Designing a nanobody against a DnaA C-terminal domain protein

The starting design is a 122-residue nanobody that rests all three CDR loops on its target, a chromosomal replication initiator DnaA C-terminal domain-containing protein from a Desulfobacteraceae bacterium.

Target: MERRYQLEAMGYDFNTIVERISRIFKIAVKYILSPGKQPERVTARSVLAYWAVRELGISGTNIGKRLRISQSAVSRAVQRGEQLVSEHRLFLYDTRNA

Starting design: QVQLQESGGGLVQAGGSLRLSCAASGTISSIFLMGWYRQAPGKERELVAGIILNVKTIYADSVKGRFTISRDNAKNTVYLQMNSLKPEDTAVYYCAVALRYRGDNLDEADYWGQGTQVTVSS

In silico complex, binder last:
């Protein structure tokens, strides 16, 4: 709960996480947000769903509407996104201290 | 630990083609980036082509349209098809694997192959 408000105070929102994912995956923002079955799109959208739900507290229903996928698909995407972030140490914001 | 074995380098005339292979062995978990770097004498090592999270191919501008990276998931092997080769492509080519994201600059990796020489004569 407190993390969501800290991220909002730092200026993070849905759009900034999409921009971060665009840089990680080297694909355009509009490509991430549009529907499609390409593996890079689906994988990027999984990380997006994870960060949006777990970091920003956006509801799974809202994310499902934005990405045009069912709530069960959102749940699977969040789980997959969590795995990707953990395994590869993807970070939402850049710290120069590491 | 991951070990990388390159093959397919050699001497070729300008306009020719070569296909490089890199087989990854050892304990292989999820890979963030697998791909090819090259280093010419007196130059900095540069990313040539890579596959991010096994889903997104990327290329240096200097090789776009001439080089194609691909991966055989069953064999943990990546290939670099190099067509329309130029003398400027002469370099040692290294296979590399990064297990984790280290920022937007893709100049670091966890594991490196020994390198294979590609020489393009004019």
């Amino acid at each position: 709960m407190e993390r969501r408000y800290q991220l909002e105070a730092m200026g993070y929102d849905f759009n900034t996480i999409v921009e971060r994912i665009s840089r990680i995956f080297k694909i355009a923002v509009k490509y991430i947000l549009s529907p499609g079955k390409q593996p890079e799109r689906v994988t990027a959208r999984s990380v997006l769903a994870y960060w949006a739900v777990r970091e920003l507290g956006i509801s799974g229903t809202n994310i499902g509407k934005r990405l045009r996928i069912s709530q069960s698909a959102v749940s699977r995407a969040v789980q997959r996104g969590e795995q990707l972030v953990s395994e590869h140490r993807l970070f939402l914001y850049d710290t120069r201290n590491a | 630990q991951v070990q990388l074995q390159e093959s397919g380098g050699g001497l070729v005339q300008a306009g020719g083609s070569l296909r490089l292979s890199c087989a990854a062995s050892g304990t292989i978990s999820s890979i963030f980036l697998m791909g090819w770097y090259r280093q010419a004498p007196g130059k900095e090592r540069e990313l040539v082509a890579g596959i991010i999270l096994n889903v997104k191919t990327i290329y240096a501008d200097s090789v776009k349209g001439r080089f194609t990276i691909s991966r055989d998931n069953a064999k943990n092997t990546v290939y670099l098809q190099m067509n329309s080769l130029k003398p400027e492509d002469t370099a040692v080519y290294y296979c590399a694997v990064a297990l984790r994201y280290r920022g937007d600059n893709l100049d670091e990796a966890d594991y490196w192959g020994q390198g294979t020489q590609v020489t393009v004569s004019s």

Numbering is sequential along each chain, not by antibody convention. CDR1's F32 and CDR3's Y101 share the target's hydrophobic I24 and L90. CDR2 lies along target F25, K26, I27, P39 and E40, while CDR3's D104 forms salt bridges with target R20 and R23. All structures and binding changes here come from computation, not from laboratory measurement. Substitutions are always in the nanobody.

1. Q: K56 lies against target I27 and E40, and A98 has no steady contact. What follows from K56->R with A98->D? A: Predicted binding is about the same, so neither is kept. R56 hydrogen-bonds to the backbone of target F25 and K26, but losses elsewhere at target H88 and R20 may offset this.

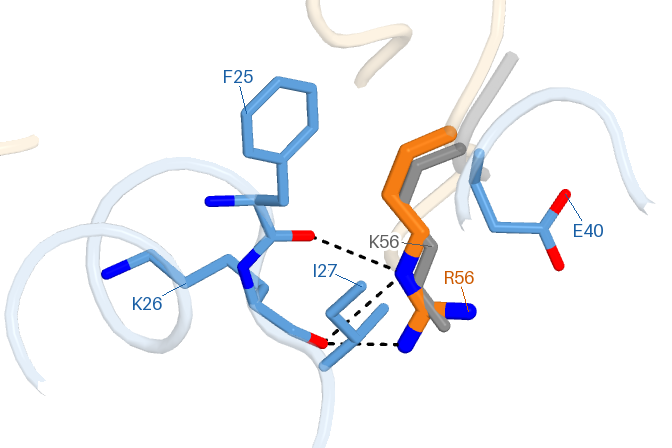
K56->R beside target F25, K26, I27 and E40, with the old side chain gray, the new orange and target residues blue. Only one of the repeated predictions is pictured each time, with dashes for its possible hydrogen bonds; the discussion ignores those that don't recur across predictions.

2. Q: I52 touches target K26, and G103 grazes F91. Y101 contacts target I24, L90 and F91 and hydrogen-bonds to R20 and, backbone to backbone, H88. What about I52->V, Y101->P and G103->L? A: This mutant is far less likely to bind, by the model, and has no reliable pose. Proline's missing backbone NH could matter, but no substitution is isolated.

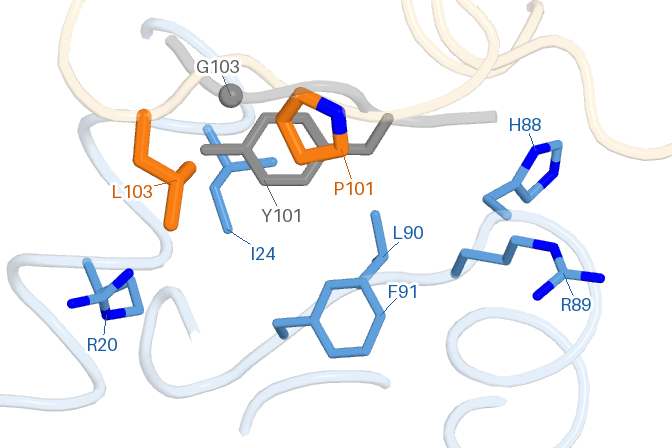
Y101->P and G103->L near target R20, H88 and F91.

3. Q: L53 rests on target F25 and H88, and K56 on I27 and E40. How does L53->I with K56->R fare? A: The modelled interface improves, making this the working design. I53 keeps the same partners, and R56 again bonds to the target backbone. The difference from mutant 1 could reflect either gaining I53 or omitting D98.

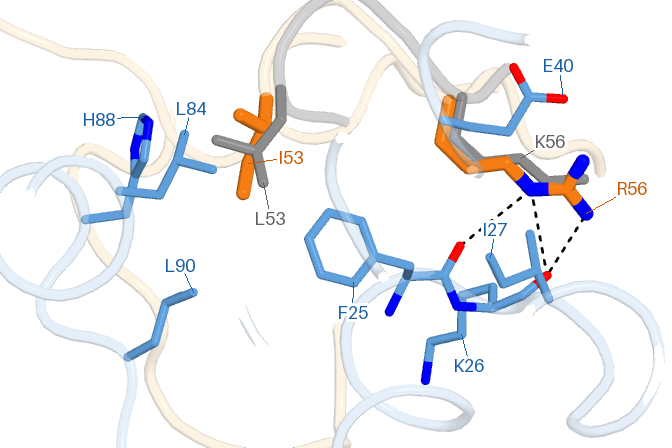
L53->I and K56->R with target F25, K26, E40 and H88.

4. Q: Y101 spans target R20, I24, H88, L90 and F91. What does Y101->H do? A: Predicted binding is weaker. Histidine keeps target R20 and I24 but loses the rest, probably because its smaller, more polar ring covers the hydrophobic patch poorly.

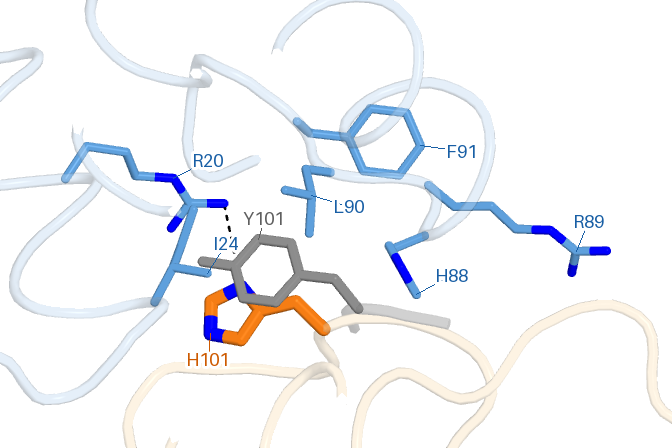
Y101->H among target R20, I24, L90 and F91.

5. Q: R100 sits against target R89. What happens with R100->Y? A: The mutant is predicted to bind better and becomes the working design. Y100 lies against target H88 and R89 and hydrogen-bonds to the latter. Relief of repulsion between two positive charges probably helps, as may the ring's packing.

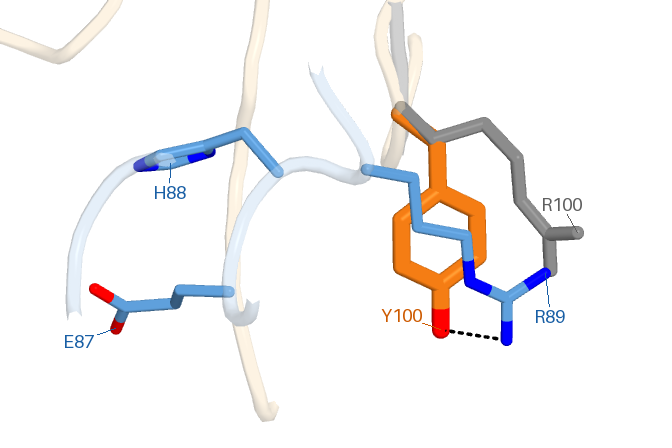
R100->Y beside target E87, H88 and R89.

6. Q: T57 makes no lasting target contact. Does T57->K matter? A: Predicted binding is essentially unchanged, and T57 stays. Lysine finds no partner either, which may be why.

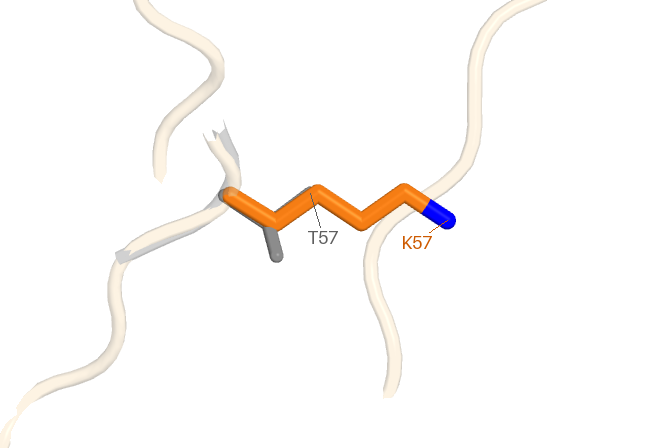
T57->K, with no target residue close enough to draw.

7. Q: F32 touches target I24, H88 and L90, while the nanobody's Y100 and Y101 hydrogen-bond to target R89 and R20, respectively. What of F32->W, Y100->F and Y101->F? A: The combination is computed to be unfavorable. W32 shifts to target K26 and the I24 backbone, both phenylalanines lack the tyrosines' hydrogen bonds, and F101 leaves target L90 and F91. Any of these changes could contribute.

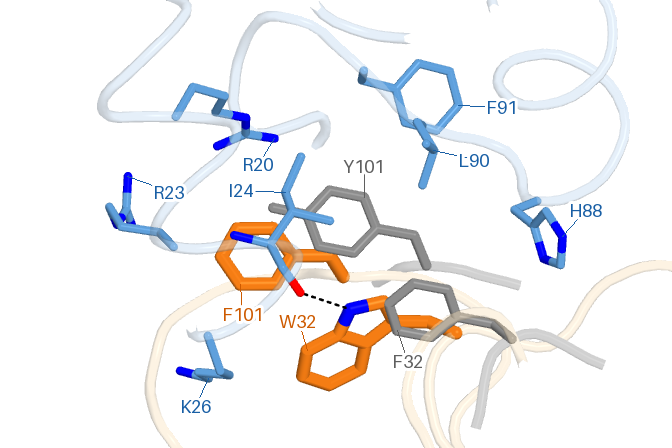
Y101->F and F32->W near target R20, I24, K26 and L90.

8. Q: I52 only brushes target I24, F25 and K26. What comes of I52->V alone? A: The modelled interface deteriorates. V52 grazes just target I24, and although V55 now reaches target F25, R56 loses its bond there. Isoleucine's extra carbon may help position CDR2.

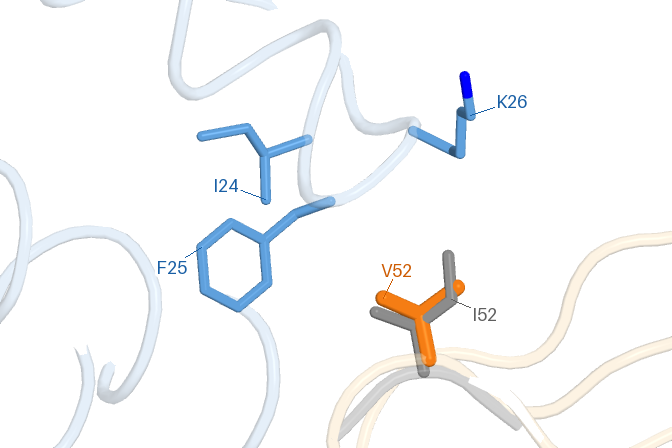
I52->V beside target I24, F25 and K26.

9. Q: F32 and Y101 cover target I24 and L90, and R56 holds the backbone of target F25 and K26. How do F32->I, R56->S and Y101->N fare? A: Predicted binding is far weaker. No dependable pose emerges, so contacts cannot explain it, though removing two rings and a long arginine plausibly strips away much of the interface.

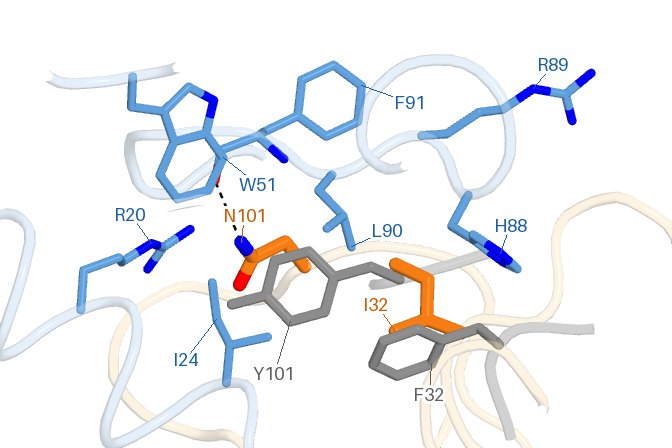
Y101->N and F32->I near target I24, H88, L90 and F91.

10. Q: V55 nestles against target P39, E40 and T43. What does V55->Y bring? A: This mutant is predicted to bind worse. Y55 keeps target P39 and E40 but loses T43, and R56 lets go of the target's F25 backbone. The ring may be too bulky for this spot.

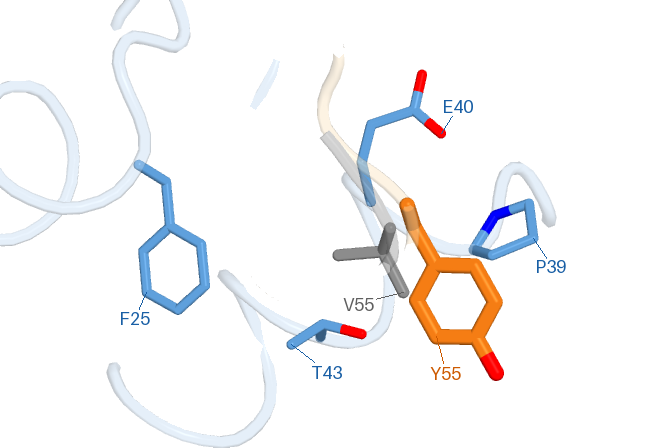
V55->Y with target F25, P39, E40 and T43.

11. Q: With V55 on that same helix and L106 against target K26, what about V55->Y plus L106->D? A: The pair is computed to be strongly unfavorable. Y55 again misses target T43. D106 forms a salt bridge with target K26, but the nanobody's D104 loses its backbone hydrogen bond to that lysine. The larger drop than with V55->Y alone suggests that leucine's nonpolar contact is worth more than the charge pair.

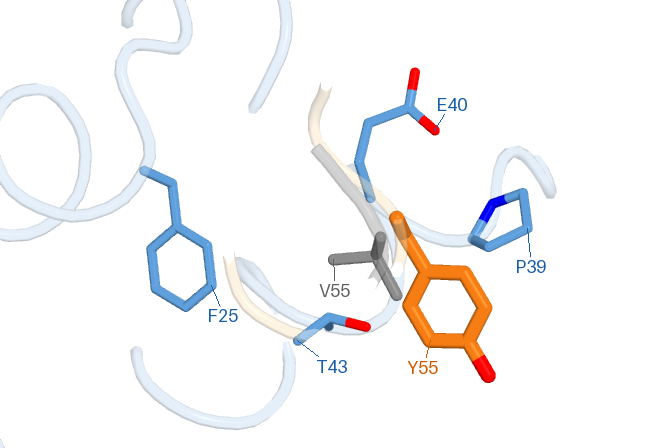
V55->Y in the double mutant, near target P39, E40 and T43.

12. Q: R56 bonds to the target's F25 and K26 backbone, and Y101 to target R20. What follows from R56->L with Y101->F? A: The modelled interface deteriorates sharply. L56 touches target F25, I27, E40 and T43, and F101 keeps tyrosine's packing and backbone bond. Neither side chain can hydrogen-bond, a likely cause, though their shares cannot be separated.

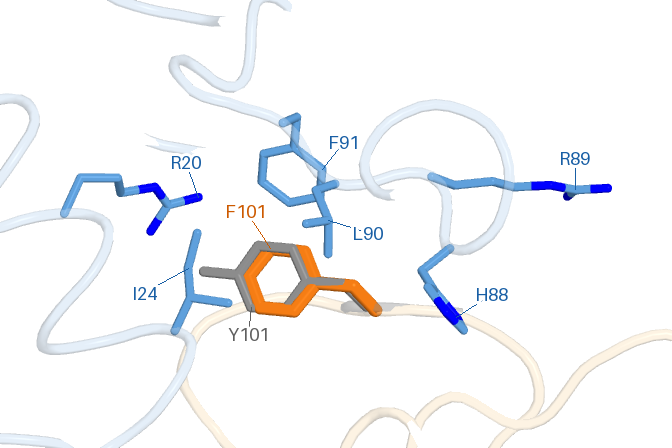
Y101->F among target R20, I24, H88, L90 and F91.

13. Q: S30 bonds to the target's E87 backbone, Y100 meets target H88 and R89, and G103 skims target F91. What about S30->N, Y100->I and G103->S? A: By the model, this mutant is less likely to bind. N30 and I100 merely touch target E87 and R89, respectively, and S103 has no steady partner. The nanobody's Y101 loses both hydrogen bonds, suggesting that CDR3 shifts.

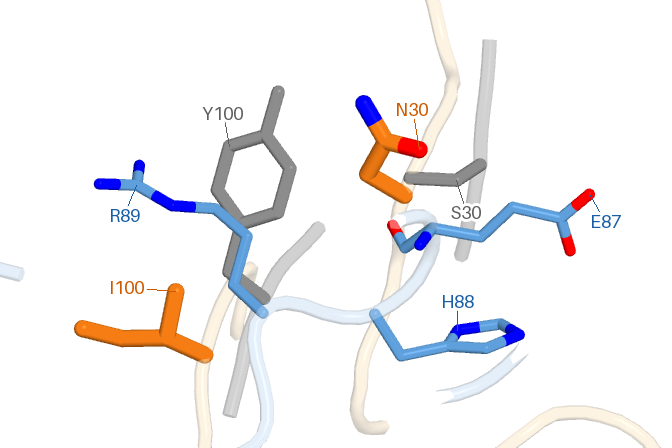
S30->N and Y100->I beside target E87, H88 and R89.

14. Q: Y101 bonds to target R20 while covering I24, L90 and F91. How does Y101->W fare? A: Predicted binding weakens. Tryptophan keeps the packing and the backbone bond, but target R20 loses both its hydrogen bond to this position and its salt bridge with the nanobody's D104. Tyrosine's hydroxyl may hold that arginine in place.

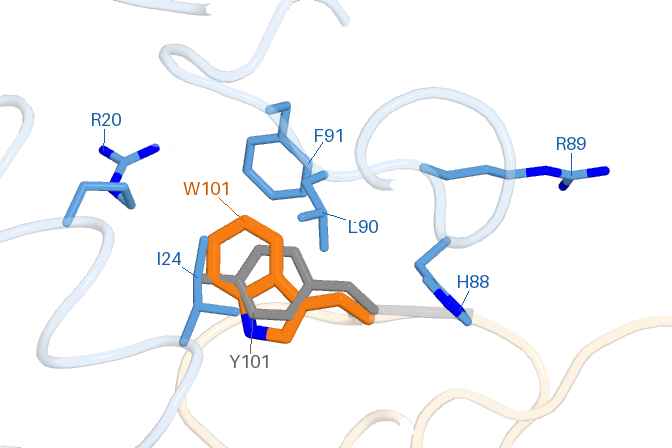
Y101->W among target R20, I24, L90 and F91.

15. Q: S29 and L99 lightly brush target E87 and H88, respectively, and A98 has no steady contact. What do S29->Y, A98->L and L99->Q do? A: Predicted binding is stronger, and all three join the working design. The new residues remain peripheral, but I53 gains target L90 and R102 makes a backbone hydrogen bond to target R96. Their own contacts do not explain the gain, so altered loop shape is a possibility.

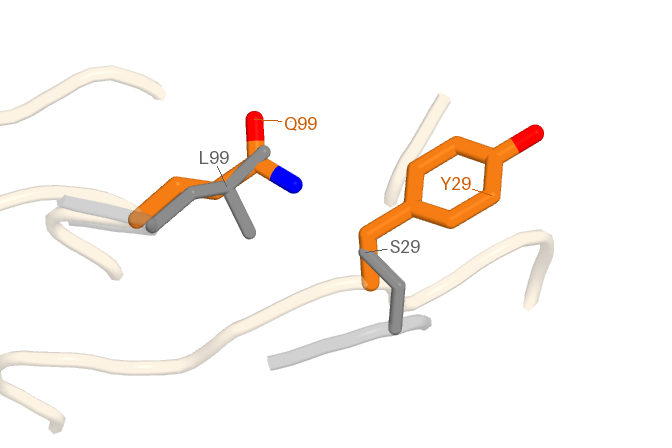
L99->Q and S29->Y, with no target residue close enough to draw.

16. Q: I53 lies on target F25, H88 and L90, and Y101 reaches from the hydrophobic patch to target R20. What happens with I53->R and Y101->E? A: The mutant is predicted to bind far worse and cannot be placed reliably. Putting charges against largely nonpolar surface is a plausible cause.

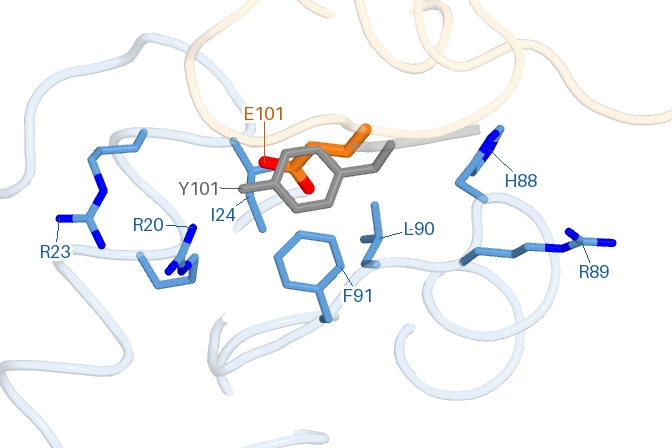
Y101->E, laid onto the earlier design's pose, near target R20, I24, L90 and F91.

The best design overall is mutant 15, which carries S29->Y, L53->I, K56->R, A98->L, L99->Q and R100->Y. Its interface is confidently modelled, and it is predicted to bind far better than the start.

Final design: QVQLQESGGGLVQAGGSLRLSCAASGTIYSIFLMGWYRQAPGKERELVAGIIINVRTIYADSVKGRFTISRDNAKNTVYLQMNSLKPEDTAVYYCAVLQYYRGDNLDEADYWGQGTQVTVSS

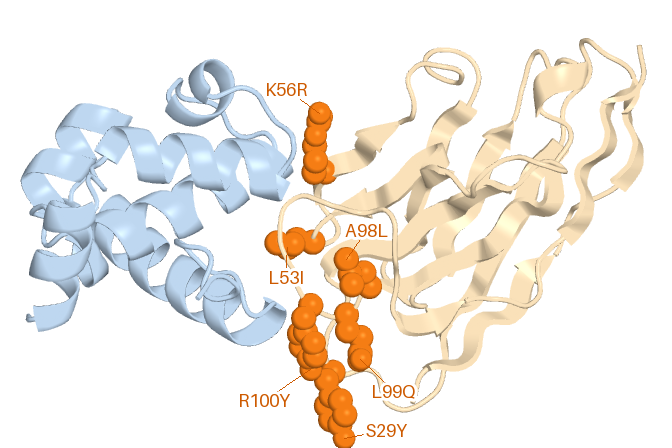
The final complex, target pale blue and nanobody pale orange, with side chains that differ from the start as orange spheres.

For this target, the predictions favor covering its I24, F25, L90 and F91 with the nanobody's F32, I53 and Y101. Tyrosine seems to suit position 101 because it combines that packing with a hydrogen bond to target R20. In CDR2, the favored designs pair a backbone-bonding R56 with isoleucine at 52 and a compact valine at 55. In CDR3, they place a neutral Y100 beside target R89, an acidic D104 by target R20 and R23, and a nonpolar L106 on target K26, although D104 itself is never varied.

The predictions argue against a positive charge facing target R89, bulk at nanobody position 55, charges on the hydrophobic patch, and trading hydrogen bonds for packing alone.